# A nanobody against bacterial 2-aminomuconate deaminase

Target, 2-aminomuconate deaminase: MAPDTPSASAGTPATPSSSSAAHNSSRAPEPVGLYPHARRAGNLLFLSGVGPRQRGQKHVPGVELDEDGNILQYDFESQCHAVFQNVRYILEEAGARWEDLVDVTVFLTNMQDDFPAYNRLYAEYFATNQPCRTTVEVNRLPTPIAIELKCIAVMAG

Starting nanobody, with both chains numbered sequentially: QVQLQESGGGLVQAGGSLRLSCAASGRTRILSMMGWFRQAPGKEREFVAAVRWSDGSTYNADSVKGRFTISRDNAKNTVSLQMNSLKPEDTAVYYCAADPMGIFRAELIDYWGQGTQVTVSS

Predicted complex (target, then binder):
């Protein structure tokens, strides 16, 4: 008998439902591709990458674009606040709390210039729950943004 | 979708007391903090007091420390603000607020009550 599996039919635990549920917030920006804002699998909630774009707006907060759509300048702190608010909207839609965040990966496009402001604002928003954090610099993100988050939460119920 | 309903405001003489109450309903499980802001005519809305749901920690603005006490009843999703030794400068509309992120800054809060008037006469 290759695996040692007990044979007990009486009192057999209910078969766990292997399902995942997609969550889409009406307040977070519309996805730019075929993916949900979040997907729940068991007690884990996986958020898709969250940027600072606001629902219904063409432009990112704190960004000045030229007539061709190229970035002239940007306000990093405005984007950072917007990203954190969008994460909150998605958590609320899924019935999760901010304190349910357990892991946050942060993608910056200008680490040297933006890290001091990023780290200060991050500390303000995550002071009480302190999820695991990874911060990396990337060459670019899919839209003209300076920051994006990838988050995992653990659902209490 | 969290709804907040304040009660307990009114007219009181200086040195008197009032107790405000705020009941939360709807998806209250997402909340991290609840508490109170106030706004006097011609002034910005200012923080008064808050309580954190997870550990019961309380926070008070310096202007009300020693006079106001915030408390919670988790079973009823209710916070109360006991206001003692009231002064005319405490006259304001008091707004209950609820915050899913626990930062409790007015510009980041979406869940507000309709407000209850507190008037302290000399």

All structures and binding effects described here come from computation rather than measurement.

## CDR1 and the target's acidic residues

Trial 1 introduces I30S/W53L into the starting nanobody, and predicted affinity increases. In CDR1, Ile30 rests against the target's Glu92. Serine keeps that contact and adds a hydrogen bond to the backbone of target Ala96, which an aliphatic side chain cannot supply. The binder's Arg27 also gains a salt bridge to target Glu93. CDR2 position 53 has no lasting contact before or after, though its contribution cannot be excluded. This variant becomes the parent.

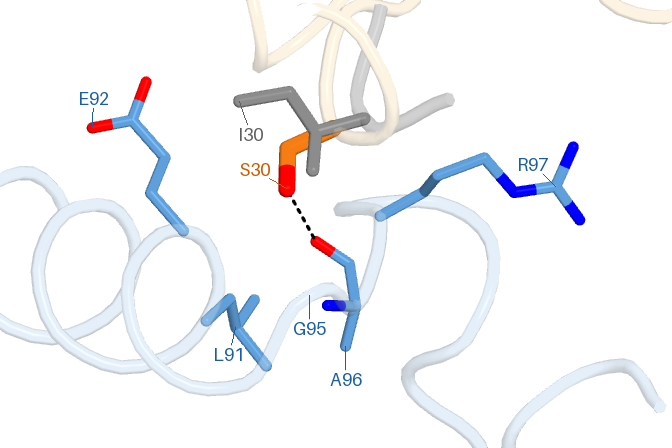
I30S near target Glu92 and Ala96, with the old side chain gray, the new one orange and target residues blue. Dashes in these pictures mark polar contacts in a single prediction; some don't hold up in repeat predictions, and the text doesn't count them.

In trial 2, S32T/M33A is computed to be favorable. Ser32 in CDR1 hydrogen-bonds to target Glu99, whereas threonine, with its extra methyl group, lies against it, and the binder's Ser54 now supplies a hydrogen bond to that glutamate. Neither Met33 nor Ala33 engages the target steadily, so any effect there is probably indirect. Both mutations join the parent, which now carries I30S/S32T/M33A/W53L.

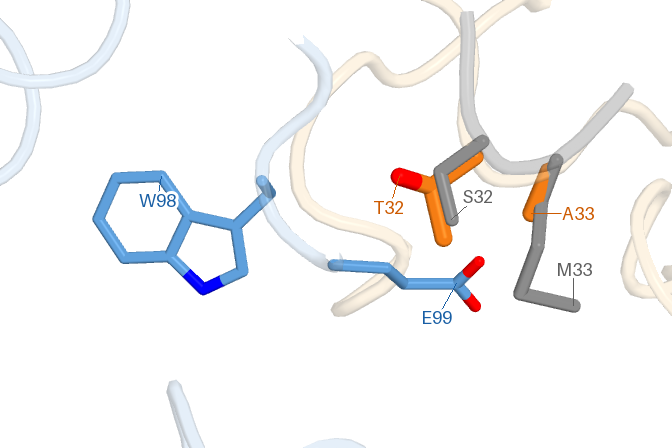
S32T/M33A with target Trp98 and Glu99.

Trial 3, S30L/R105Y, comes out far behind in the prediction. Leu30 touches target Glu92 and Arg97 but cannot hydrogen-bond to Ala96. In CDR3, Tyr105 reaches target His81 and replaces the arginine's salt bridge to Glu124 with a hydrogen bond. The binder's Arg27 also loses target Glu93. The new contacts apparently do not repay the lost polar ones, and the parent stays.

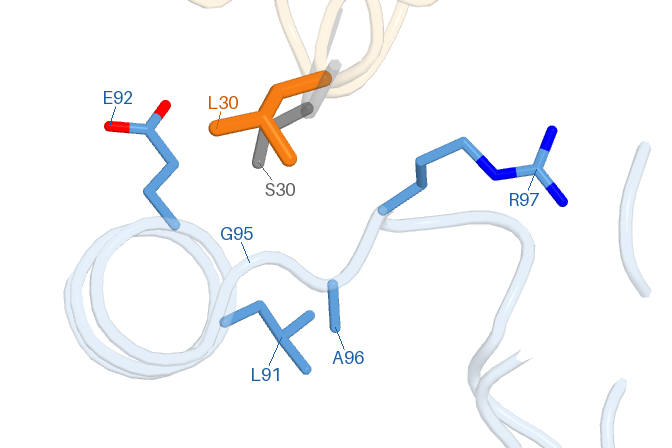
S30L beside target Glu92, Ala96 and Arg97.

With S30H/I103F in trial 4, predicted affinity decreases sharply, and the nanobody cannot be placed reliably on the target. In the parent, Ser30 sits close to the target's loop backbone, and Ile103 of CDR3 lies against helical Glu124 and Tyr125. Rings may be too bulky at either site, but the trial cannot tell which.

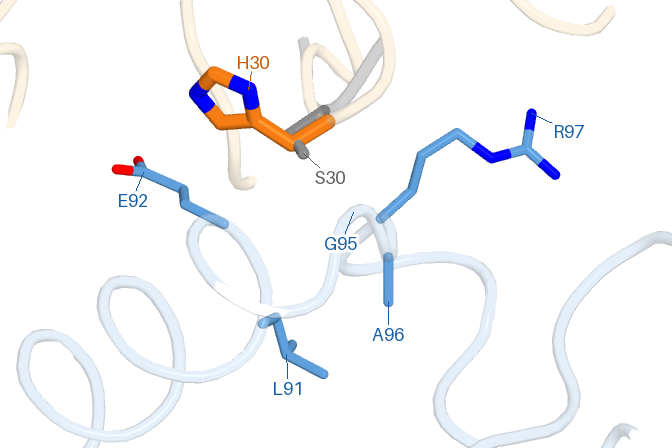
S30H near target Glu92, Gly95 and Ala96.

## Salt bridges and the CDR3 contact surface

Trial 5 tests R52H/D110L, which is computed to be strongly unfavorable and yields no dependable complex. The parent's Arg52, in CDR2, forms a salt bridge with target Glu99 and touches Thr128. Its Asp110, in CDR3, pairs with the target's Arg27 and Arg88. Histidine is shorter than arginine and mostly neutral, and leucine is uncharged, so both sites probably lose their charge pairing.

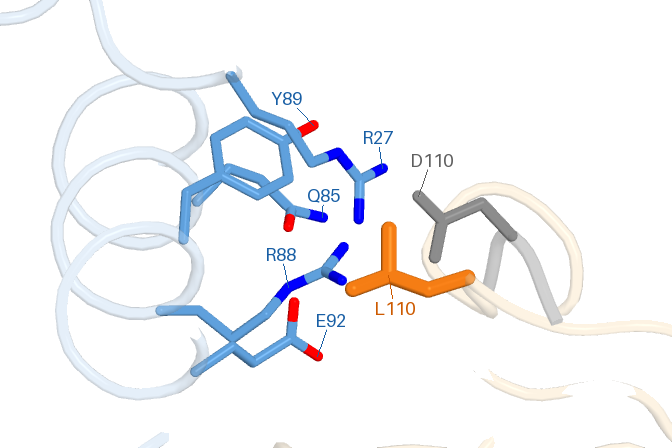
D110L laid onto the parent's pose, near target Arg27 and Arg88.

R27V/P100A, in trial 6, falls far behind in the prediction, with the binding geometry left uncertain. Valine lacks the reach and charge with which the binder's Arg27, in CDR1, engages the backbone of target Glu92 and the side chain of Glu93. Alanine removes the ring that Pro100 sets against target Arg88 and Glu92, and may also loosen CDR3.

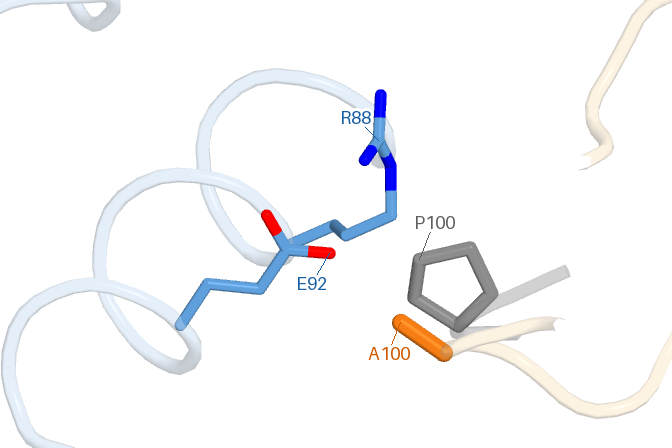
P100A beside target Arg88 and Glu92.

Predicted affinity decreases with T32I/M101W in trial 7. Met101 of CDR3 lies among target Arg88, Trp98 and Tyr125, and tryptophan extends this contact to Phe84 and Gln85. Ile32 touches target Arg97 as well as Glu99. However, the binder's Ser54 loses its hydrogen bond to Glu99, and its Pro100 and Arg27 lose close contact with Glu92 and Glu93, respectively. The larger side chains may gain surface at their neighbors' expense.

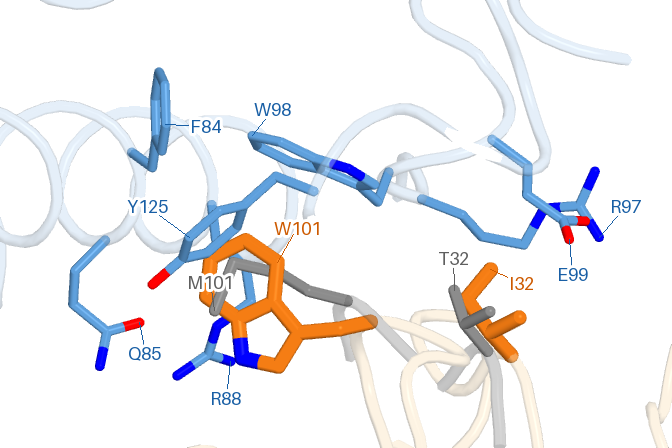
M101W/T32I with target Phe84, Gln85, Arg88, Arg97, Trp98, Glu99 and Tyr125.

Trial 8 combines P100A/R105Q and is computed to be highly unfavorable, without a trustworthy placement. The binder's proline ring is again removed from beside target Arg88 and Glu92. Glutamine can donate hydrogen bonds but cannot reproduce the salt bridge to target Glu124. P100A is shared with trial 6, which casts suspicion on it without isolating it.

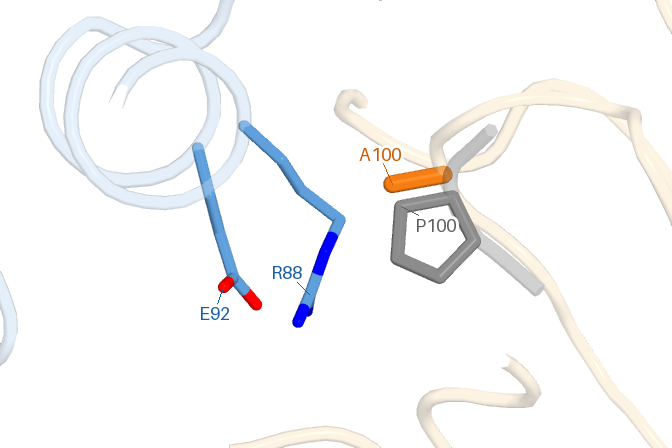
P100A next to target Arg88 and Glu92.

In trial 9, R52Q/R105T brings a large decrease in predicted affinity, and no convincing complex emerges. The mutations neutralize the binder arginines that pair with target Glu99 and Glu124. Both replacements are polar, so polarity alone seems insufficient for at least one of these acidic sites.

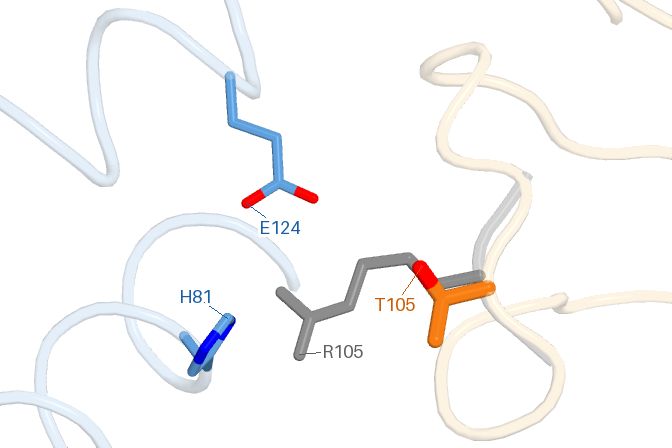
R105T laid onto the parent's pose, near target His81 and Glu124.

## CDR2 and the helix bearing Arg88 and Glu92

S30N/R52K comes out behind in the prediction in trial 10. Lys52 keeps the salt bridge to target Glu99 and hydrogen-bonds to the backbone of Thr128. Asn30 touches target Gly95 and bonds to the backbone of Glu92 in place of Ala96. Elsewhere, the binder's Arg27 loses target Glu93, and Pro100 loses target Glu92. Keeping the positive charge at position 52 is therefore not enough for this pair to match the parent.

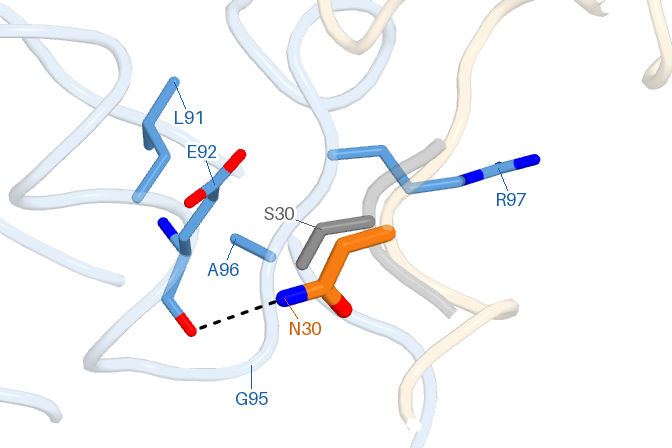
S30N among target Glu92, Gly95 and Ala96.

Trial 11, R52N/P100R, is computed to be very unfavorable, and its orientation on the target is unresolved. Asparagine gives up the salt bridge to target Glu99. At binder position 100, a long cation replaces a compact ring beside the target's Arg88, where crowding and charge repulsion are both plausible.

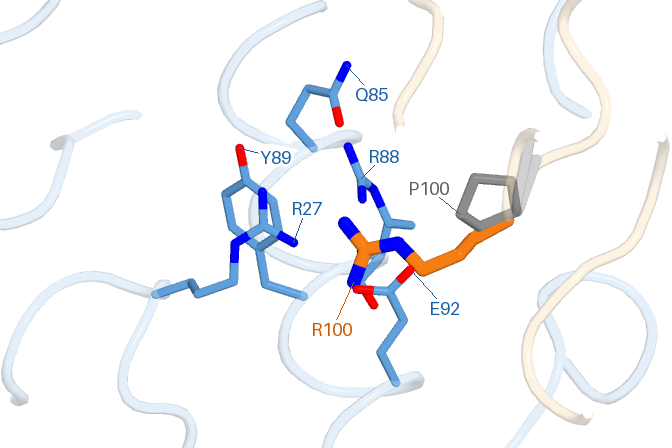
P100R laid onto the parent's pose, near target Arg88 and Glu92.

For I103D/Y111N in trial 12, predicted affinity decreases steeply, with no credible binding mode. Aspartate puts a negative charge where Ile103 meets target Glu124 and Tyr125. At the end of CDR3, the parent's Tyr111 lies against target Glu92 and hydrogen-bonds to it and to target Arg27. Asparagine is probably too short to do the same.

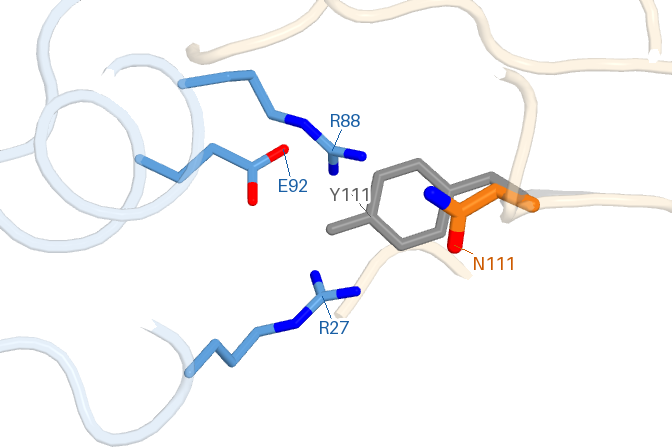
Y111N laid onto the parent's pose, with target Arg27, Arg88 and Glu92.

Trial 13 makes R27Y/M101W and lands far behind in the prediction. The binder's Tyr27 keeps the hydrogen bond to the backbone of target Glu92 but loses Glu93. Trp101 again reaches target Phe84 and Gln85, and again Pro100 loses target Glu92. Binder Leu31 gains a backbone hydrogen bond to target Arg97, but the Ser30 bond to Ala96 and the Asp110 bridge to target Arg27 disappear. As in trial 7, broader contact at position 101 accompanies losses elsewhere.

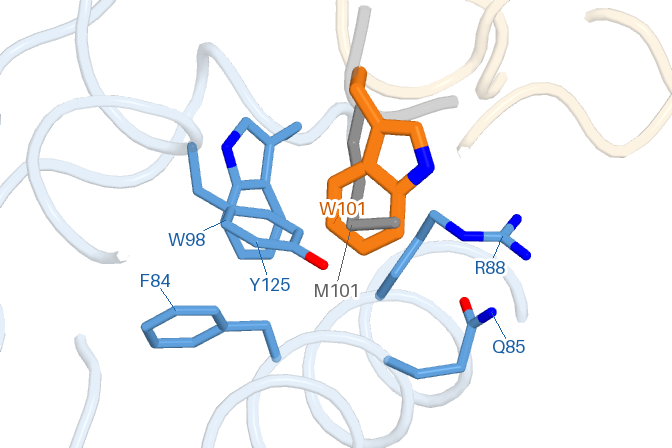
M101W among target Phe84, Gln85, Arg88, Trp98 and Tyr125.

In trial 14, R52E/D110L is computed to be strongly unfavorable and gives no reliable structure of the complex. Glu52 would present a like charge to target Glu99, while Leu110 cannot pair with target Arg27 and Arg88. Trial 5 shares D110L and also suffers a large predicted loss, but it too changes the binder's Arg52, so the effects remain entangled.

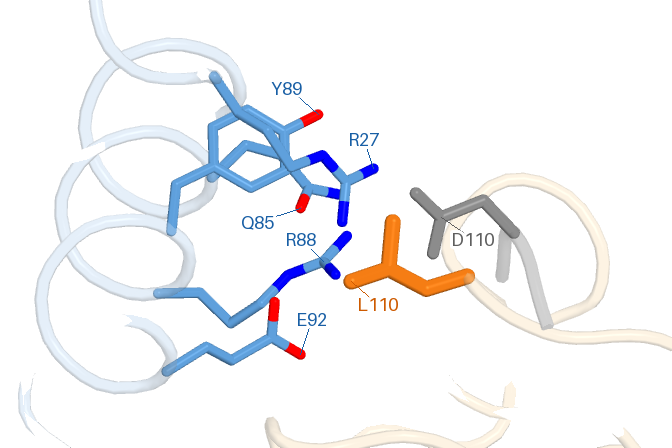
D110L laid onto the parent's pose, beside target Arg27 and Arg88.

Predicted affinity decreases greatly with S54F/D110S in trial 15, and the nanobody's position is again uncertain. Phenylalanine removes the CDR2 hydroxyl that bonds to target Glu99. Ser110 is polar but offers no negative charge to the target's arginines. Here a substitution at position 110 fares poorly with Arg52 intact, although Phe54 could be responsible.

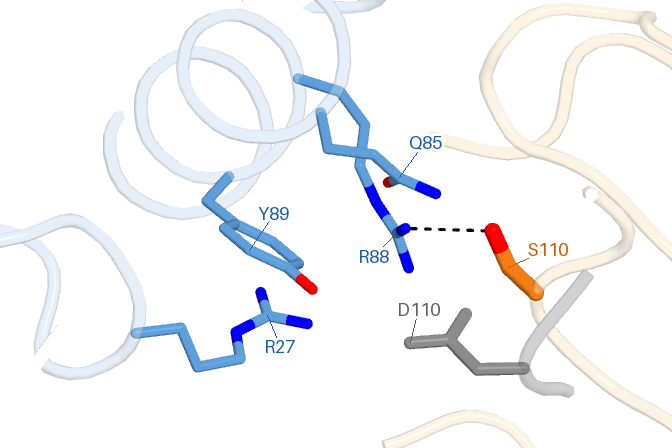
D110S near target Arg27 and Arg88.

## The target surface from Glu92 to Glu99

Trial 16, S30I/R52S, trails far behind in the prediction. The restored Ile30 touches target Glu92 without bonding to Ala96, and Ser52 has no persistent contact with the target. The binder's Arg27 also loses target Glu93, and Tyr111 loses its hydrogen bond to target Arg27. Weakening the CDR1 and CDR2 contacts together is a likely explanation.

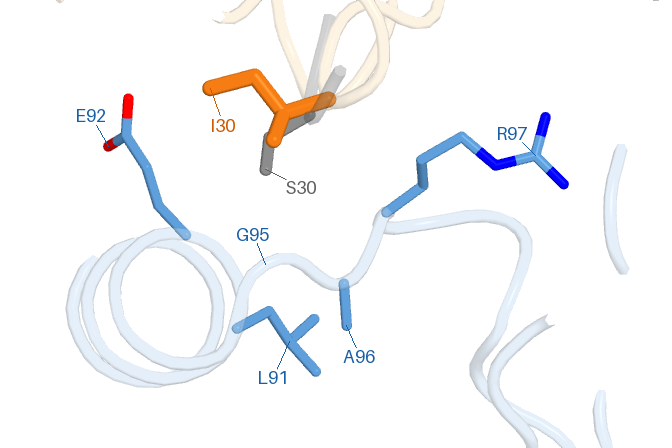
S30I beside target Glu92 and Ala96.

T32S/R52N, in trial 17, is computed to be unfavorable. Ser32 recovers its original hydrogen bond to target Glu99, but Asn52 holds neither Glu99 nor Thr128. A neutral hydrogen bond seems an incomplete substitute for the salt bridge. The predicted loss is milder than with R52N in trial 11, suggesting that P100R is costly there or that Ser32 partly compensates here.

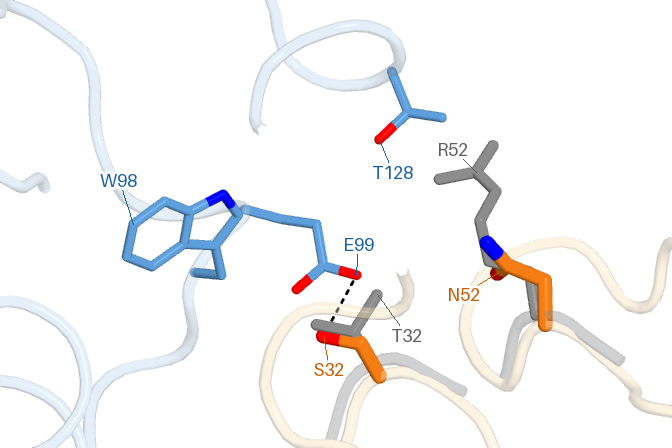
T32S/R52N with target Trp98, Glu99 and Thr128.

Trial 18 introduces S30T/L31I into the parent from trial 2 and comes out ahead in the prediction. Thr30 fits against target Glu92, Gly95 and Ala96, though without serine's hydrogen bond to Ala96. Its CDR1 neighbor Ile31 only grazes target Arg97, where leucine had no steady contact. The binder's Leu108 gains contact with target Tyr125, while its Arg27 loses Glu93 and Ile103 loses Glu124. A snugger fit at position 30 may help, but these mixed changes do not fully explain the gain. Both mutations are kept.

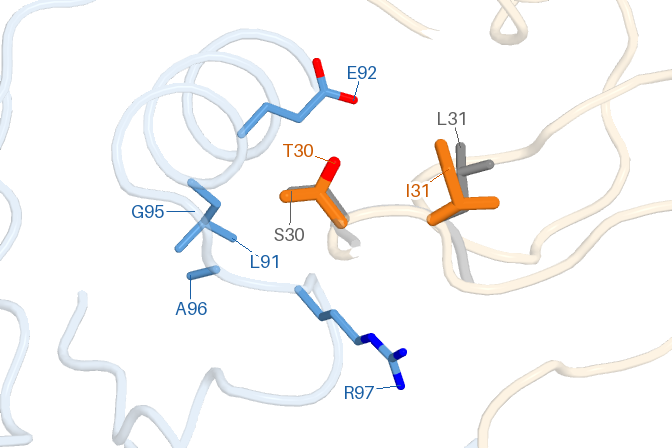
S30T/L31I beside target Glu92, Gly95, Ala96 and Arg97.

## The interface as a whole

The best design comes from trial 18 and carries I30T/L31I/S32T/M33A/W53L relative to the start. Its predicted affinity is far higher than the starting nanobody's, and its interface is modelled with moderate confidence.

Final sequence: QVQLQESGGGLVQAGGSLRLSCAASGRTRTITAMGWFRQAPGKEREFVAAVRLSDGSTYNADSVKGRFTISRDNAKNTVSLQMNSLKPEDTAVYYCAADPMGIFRAELIDYWGQGTQVTVSS

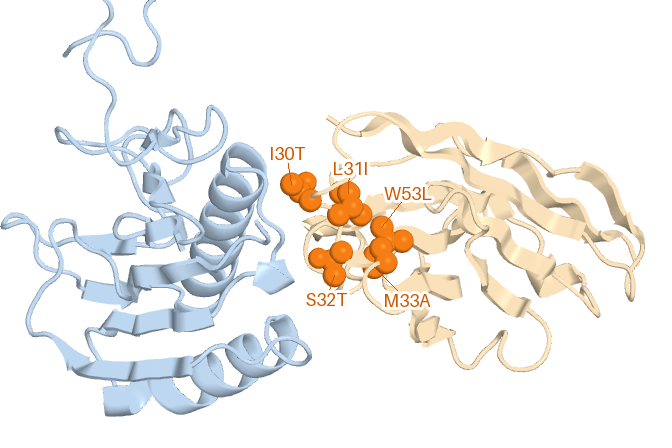
The final complex, with the target pale blue, the binder pale orange and side chains that differ from the start as orange spheres.

Because every trial changes a pair of residues, preferences at single positions are inferences. The predictions favor complementary charges on the binder: Arg52 for target Glu99, Arg105 for target Glu124, and Asp110 for target Arg27 and Arg88. They also favor retaining the hydrogen bonds from binder Ser54 to Glu99 and from binder Tyr111 and Arg27 to Glu92. The salt bridge to target Glu93 appears dispensable, since the best design lacks it.

In CDR3, the predictions favor the existing nonpolar side chains: Pro100 against target Arg88 and Glu92, flexible Met101 among target Arg88, Trp98 and Tyr125, and Ile103 and Leu108 against target Tyr125. In CDR1, they favor a small hydroxyl-bearing residue at position 30, beside the target's Gly95–Ala96 loop, and threonine at position 32 against target Glu99.

The changes to avoid, as far as these predictions go, are neutralizing or reversing the charges at binder positions 52, 105 and 110, replacing Pro100, and putting larger side chains at positions 30 or 101, where added contact tends to come with losses elsewhere.